Our target was an EthD family reductase from Cyclobacteriaceae. The site was a largely helical surface bordered by strand and loop residues, and the binder was a nanobody. All structures and outcomes here were computed by a model, so experiments might tell a different story.

The target sequence was: MKKGMIKLSVLYPNVDDATFNMDYYCDHHLPLVRSLLGDHCKGVEVEKGLAGLPPPDTPAPYIVCGHLFFDSMADLHVSVNANLEQMVGDIPNFTNVQPVVQIAEVVM

The starting nanobody was: QVQLQESGGGLVQAGGSLRLSCTVSGRLYNFSTMGWFRQAAGKGREFVAAMGWATGTTYHTDSVKGRFTISKDSAKNTMYLQMNSLKPEDTAVYYCAHALLALYPDLEEDYINWGQGTQVTVSS

Here is the predicted structure of the unmutated complex.
């Protein structure tokens, strides 16, 4: 993604008894999100948490991190708000975890 | 789906107090924003107050600062608007509202769920 883009991060904390259906997330949820956001969404990145620090036994702070990229804050606002209830409403279909949400600017 | 129900409206004399309640059914998230808006007869809906549901951070429009206080009871899934020193110009239908991604606390289009409203009438 390019410097100056806006990133919406949806981070799923590694809480006790967390469940996360990665196949649904990748095969159903993210396609739904991309379909709803259309051309406003310029990219998607997804990470599976591997570990936290210090080693050896610190679990990853987040089990999954999803990121959506937009050219501007205006693009994020207009596309996400129009579809947010449907996108957030799909979360129980793949996880019991309440996400942490952050909006950031890409600086490099 | 979030559903909102206001209560506590009514007729009150100028200088009086009233507390509005907004009961929430459905799931609220740590990033949810809850707000109060009002609409006087013949006017557009205007922002009154908002709070971050998890953080408890509040914001009030200037005309109600010091007189109105937004608060919550998380155990009852209920938001409140305590209205003191009421004036006739506070007469309006009061709406509670919910936003999942509010960039600004006072931007009406960020709010995606709305209650049906409760009438507040302040007589002189």

I'll number residues sequentially along each chain, without an antibody scheme. At the start, the binder's CDR1 loop laid Y29, N30 and F31 against target V88, Q98, P99 and V101. CDR3 covered the helical part, with leucines against target M73, V80, L84 and V88, and polar side chains hydrogen-bonding to target H77, N81 and E85. Each candidate was compared with the best design so far, which I'll call the parent sequence.

The first candidate combined Y29Q in CDR1 with L107Y in CDR3, and it ranked level with the parent sequence. Y29 had rested against target V88, Q98 and P99, whereas glutamine kept only V88. Meanwhile, Y107 settled against target H77, which leucine had only grazed, and binder N30 gained a hydrogen bond to target Q98. Gains and losses may have cancelled, and neither mutation was kept.

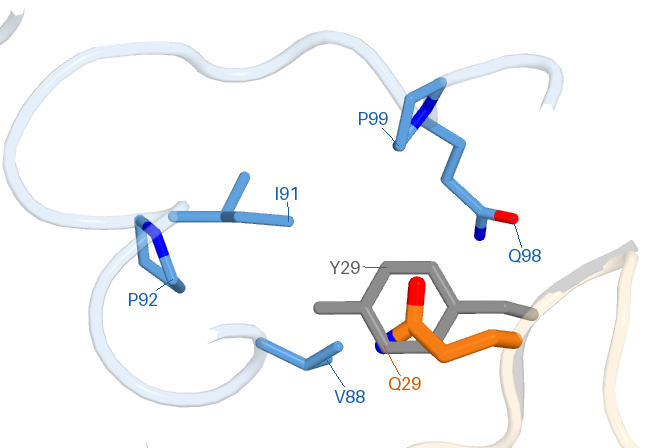
Y29Q is shown with the old side chain in gray, the new one in orange, and target V88, I91, P92, Q98 and P99 in blue. Throughout, dashed lines are the polar contacts of just the one model drawn; the text counts only contacts that most of the models share.

Next came Y29R with I112T in CDR3, which ranked lower and was dropped. The model could not place this binder reliably, so I can only describe what was given up: an aromatic ring beside target V88 and P99, and an isoleucine against target E85. A charged arginine may have suited that mostly nonpolar patch poorly.

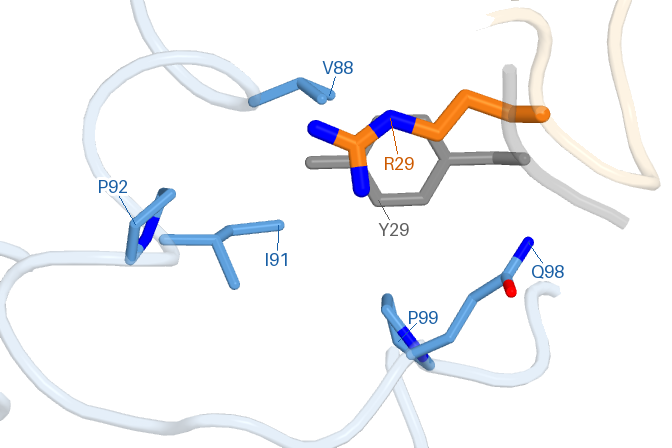
Y29R is shown near target V88, I91, Q98 and P99.

Pairing L28E in CDR1 with L101F in CDR3 left the ranking essentially unchanged. Position 28 went from brushing target Q98 to making a backbone hydrogen bond with it. F101 kept the leucine's contacts with target V80 and L84 and also reached L76 and I103. There seemed to be room for a larger hydrophobic group, but the added contacts brought no net benefit, and the parent sequence stayed.

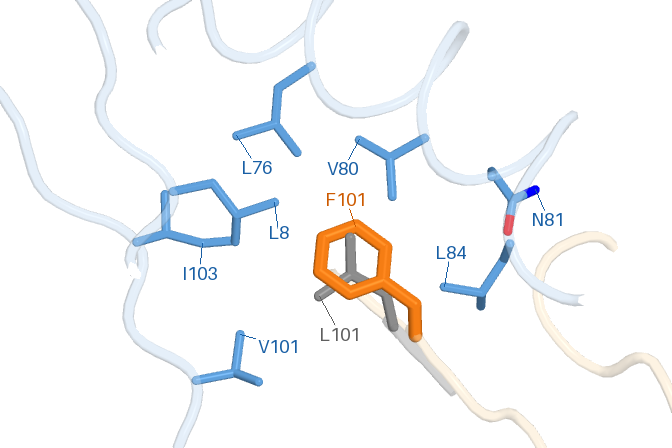
L101F is shown among target L76, V80, L84 and I103.

With L100W and E109T, both in CDR3, the design ranked higher. Tryptophan covered target L84 and V88, as leucine had, and added a hydrogen bond to E85. Its indole ring offers both a broad nonpolar face and an NH donor, a plausible match for hydrophobic residues beside an acid. Position 109 stayed peripheral, skimming target H77 and N81 before and only N81 afterward, while binder Y29 gained contact with target I91. The contacts pointed toward W100, although its effect was not isolated. Both mutations entered the parent sequence.

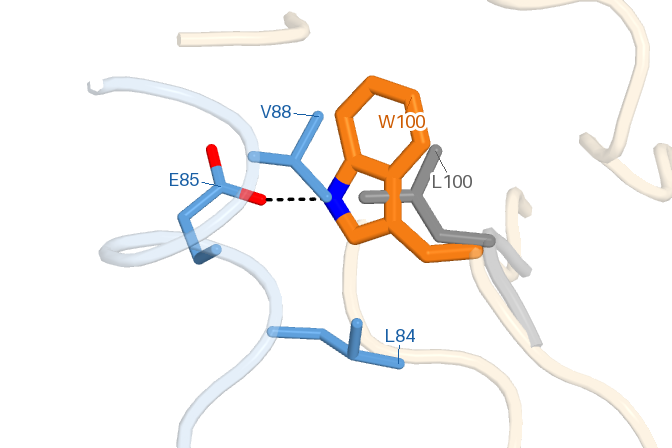
L100W is shown beside target L84, E85 and V88.

D110E, alone in CDR3, ranked about the same and was not adopted. Aspartate had leaned on target H77 and hydrogen-bonded to both H77 and N81. The longer glutamate preserved the H77 interactions but lost the bond to N81, suggesting that this bond was dispensable here.

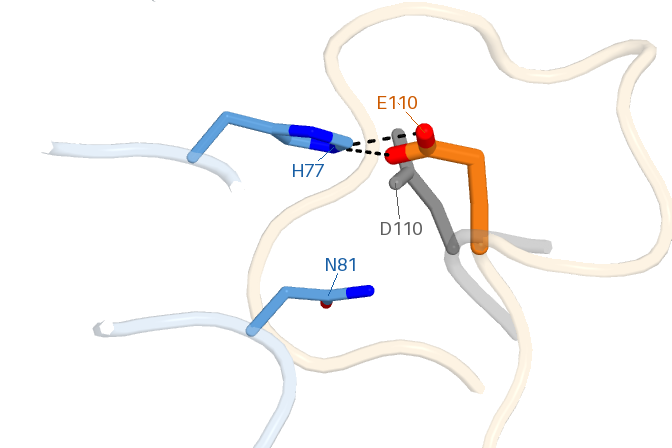
D110E is shown with target H77 and N81.

A candidate carrying L101S and L103Y in CDR3 ranked far lower and was discarded. The leucines had covered target V80 and L84, and M73 and H77, respectively, and no dependable bound arrangement emerged without them. Small, polar serine may have left hydrophobic surface uncovered, or tyrosine may have crowded the helix.

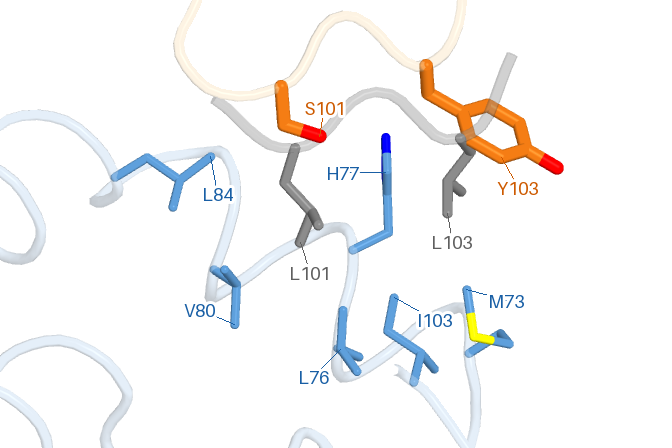
L101S and L103Y are shown with target M73, H77, V80 and L84.

Y29F together with N113K in CDR3 ranked lower. Phenylalanine retained target V88, Q98 and P99 but lost I91. Lysine hardly reached target E85, to which asparagine had hydrogen-bonded, so placing an opposite charge nearby did not produce a salt bridge. Binder I112 also lost its contact with E85. A hydrogen bond gained between binder N30 and the backbone of target P99 apparently did not compensate, and the parent sequence stood.

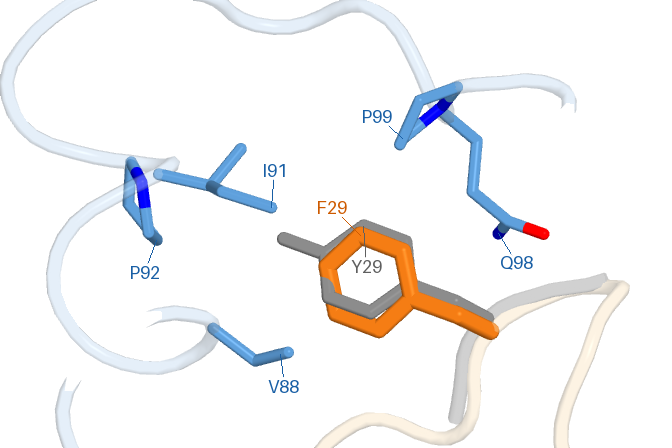
Y29F is shown against target V88, I91, Q98 and P99.

The CDR1 pair Y29K and F31H ranked far lower and was also set aside. In the parent sequence, these aromatic residues together spanned target V88, I91, Q98, P99 and V101. The candidate's placement was too uncertain to read contacts from, but making both side chains more polar probably undermined that hydrophobic fit.

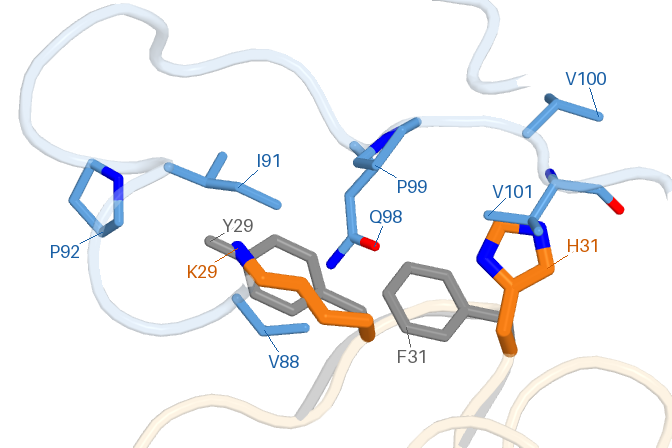
Y29K and F31H are laid onto the earlier design's pose, near target V88, I91, Q98, P99 and V101.

Then L103V and N113H, in CDR3, produced a candidate that ranked higher. Valine only skimmed target M73, H77 and I103, where leucine had sat firmly against M73 and H77. Histidine preserved the asparagine's hydrogen bond to target E85. Elsewhere, binder F31 lost contact with target V88, and E85 lost both its hydrogen bond from binder W100 and its contact with I112. These contacts did not explain the improvement. Both mutations were carried forward.

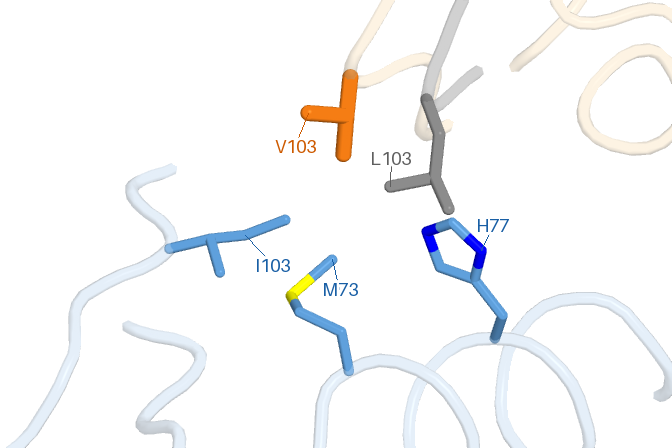
L103V is shown near target M73, H77 and I103.

On that background, L28F in CDR1 ranked higher and became part of the parent sequence. Like leucine, phenylalanine made only glancing contact with target Q98. The differences appeared elsewhere: binder R27 met target P92, W100 recovered its hydrogen bond to target E85, and V103 settled against target H77. This single mutation may therefore have acted indirectly, by adjusting the loop or the way the nanobody sat.

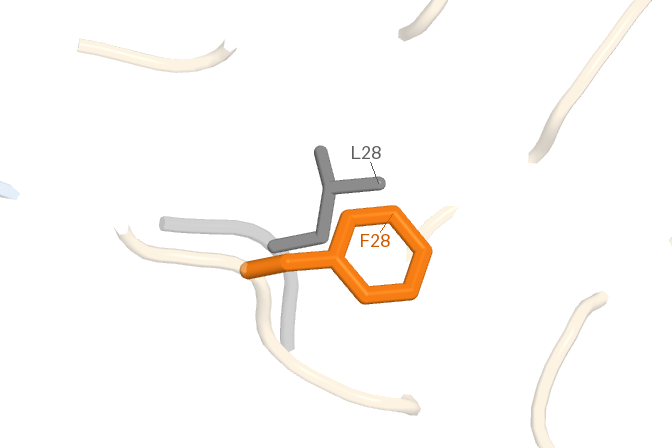
L28F is shown with no target residue close enough to be drawn.

W100Y and D110Y in CDR3 sent the ranking far lower. The tyrosines maintained contact with target L84 and V88 from position 100, and with H77 from position 110, but the hydrogen bonds those positions had made to E85, H77 and N81 disappeared. Binder Y104 also came away from target H77, although T109 gained a backbone hydrogen bond to target N81. Covering the same surface was apparently insufficient without well-placed polar groups, and neither mutation was retained.

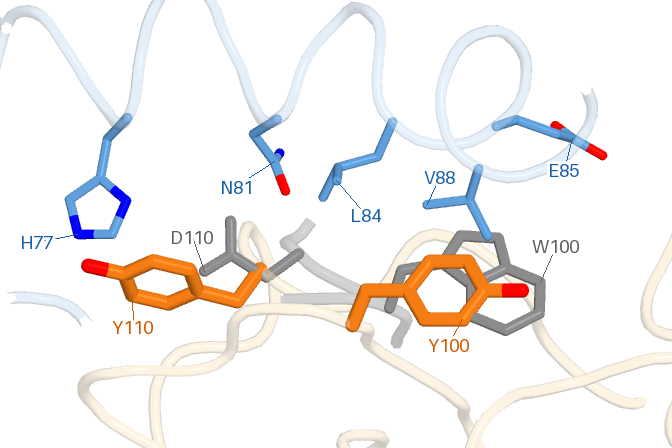
W100Y and D110Y are shown with target H77, N81, L84, E85 and V88.

The candidate with N30L in CDR1 and W100R in CDR3 ranked far lower, leaving the parent sequence in place. It gave no trustworthy complex. Previously, N30 had lain against target Q98 and made a backbone hydrogen bond to it, while W100 had engaged target L84, E85 and V88. Arginine could in principle pair with E85, but it may have replaced the ring's nonpolar face poorly, and leucine may have disturbed CDR1.

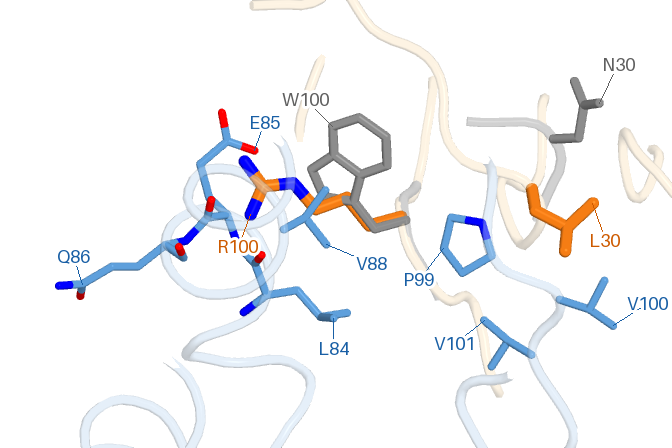
W100R and N30L are laid onto the earlier design's pose, near target L84, E85, V88 and P99.

Combining L101H with D110P in CDR3 ranked far lower, and this pair was dropped too. The parent's leucine had touched target L84, and its aspartate had bonded to target H77 and N81, but the new contacts could not be assigned with confidence. Histidine brought polarity to a hydrophobic spot, while proline removed the carboxylate and constrained the backbone. Either could have been responsible.

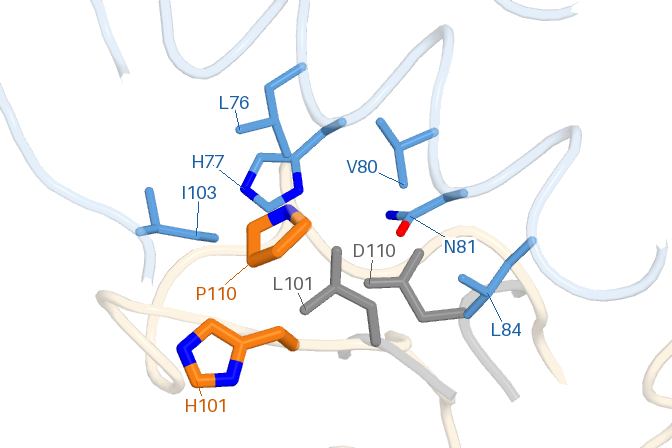
L101H and D110P are shown among target H77, V80, N81 and L84.

F31I, by itself in CDR1, ranked far lower and was rejected. Phenylalanine had bridged target V88, P99 and V101, whereas isoleucine reached only V101. Notice that both side chains are hydrophobic. With no second mutation involved, the result suggested that the reach and flat shape of the ring mattered.

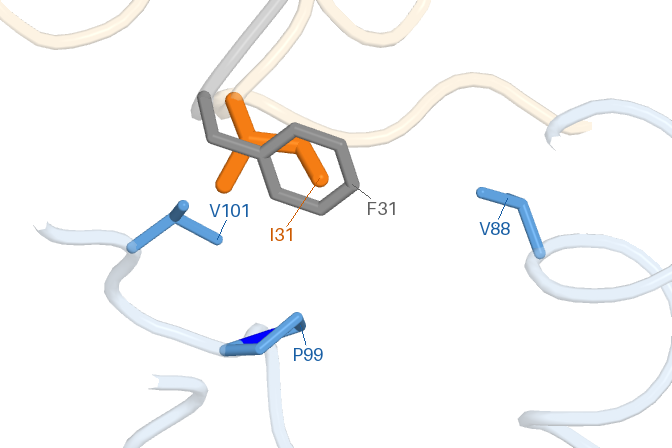
F31I is shown beside target V88, P99 and V101.

R27H in CDR1 with I112V in CDR3 ranked lower than the parent sequence, which was retained. Histidine lay against target P92 as arginine had, but the shorter valine nearly lost the isoleucine's contact with target E85. That missing methyl group offered one explanation, though the change at position 27 could also have contributed.

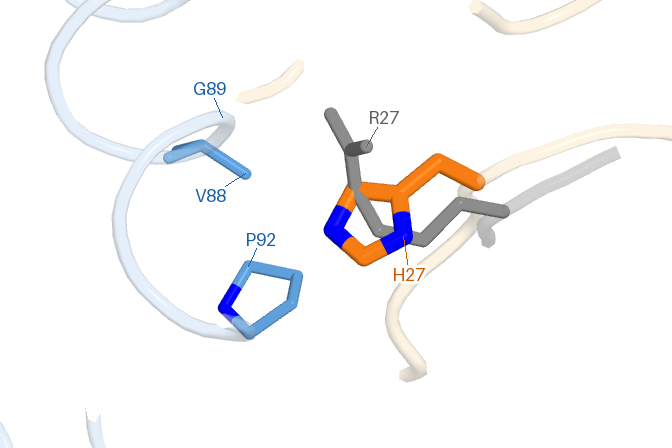
R27H is shown near target V88, G89 and P92.

With R27Y and Y29I in CDR1, the candidate ranked far lower and was not kept. Y27 held on to target P92 and added V88, but I29 made no lasting contact where tyrosine had spanned target V88, I91, Q98 and P99. CDR3 contacts shifted too: L101 gained target V80, while Y104 lost target H77 and D110 lost its bond to target N81. A ring at position 27 apparently could not stand in for one at 29.

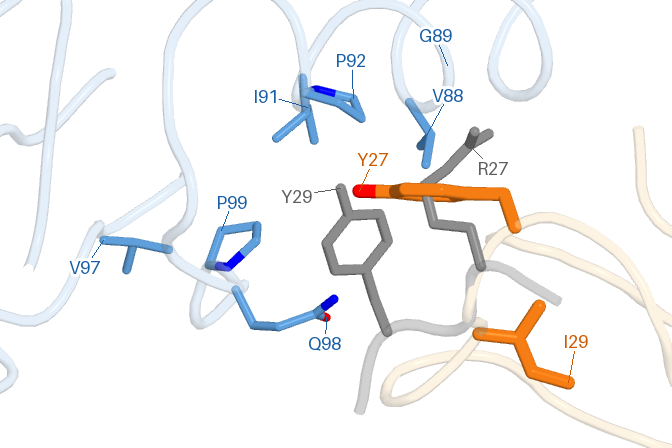
Y29I and R27Y are shown with target V88, I91, P92, Q98 and P99.

The best design overall thus carried L28F, L100W, L103V, E109T and N113H. It ranked far higher than the starting nanobody, and its interface was predicted with moderate confidence.

Its sequence was: QVQLQESGGGLVQAGGSLRLSCTVSGRFYNFSTMGWFRQAAGKGREFVAAMGWATGTTYHTDSVKGRFTISKDSAKNTMYLQMNSLKPEDTAVYYCAHAWLAVYPDLETDYIHWGQGTQVTVSS

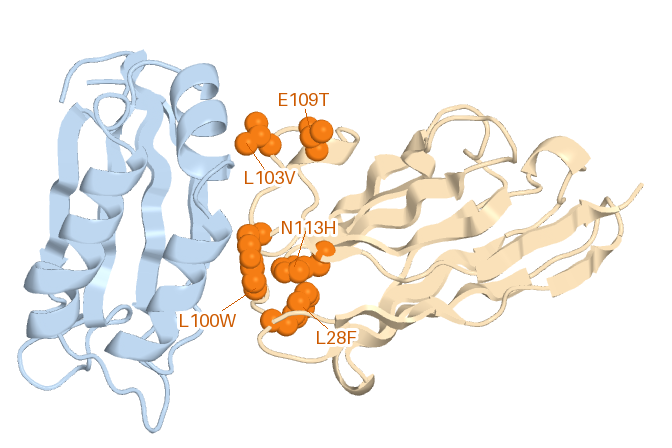
The whole final complex is shown with the target in pale blue, the binder in pale orange, and side chains that differ from the start as orange spheres.

So what did this target want from a binder? In CDR1, the predictions favored aromatic rings over the target patch formed by V88, I91, P99 and V101. The evidence was clearest for binder F31 and more qualified for Y29, where glutamine was tolerated in one pairing. Binder R27 and N30 met target P92 and Q98, and F28 seemed to help indirectly.

In CDR3, the predictions favored hydrophobic cover with hydrogen bonds alongside it. That meant tryptophan at 100 across target L84, E85 and V88, leucine or phenylalanine at 101, and an acidic side chain at 110 facing target H77. Isoleucine at 112 lay against target E85, and a compact valine at 103 was favored jointly with a hydrogen-bonding histidine at 113. The changes to avoid were losing the ring at 31 and, on the less certain evidence of paired mutations, putting positive charge at 29, 100 or 113, making 101 polar, or removing the acid at 110.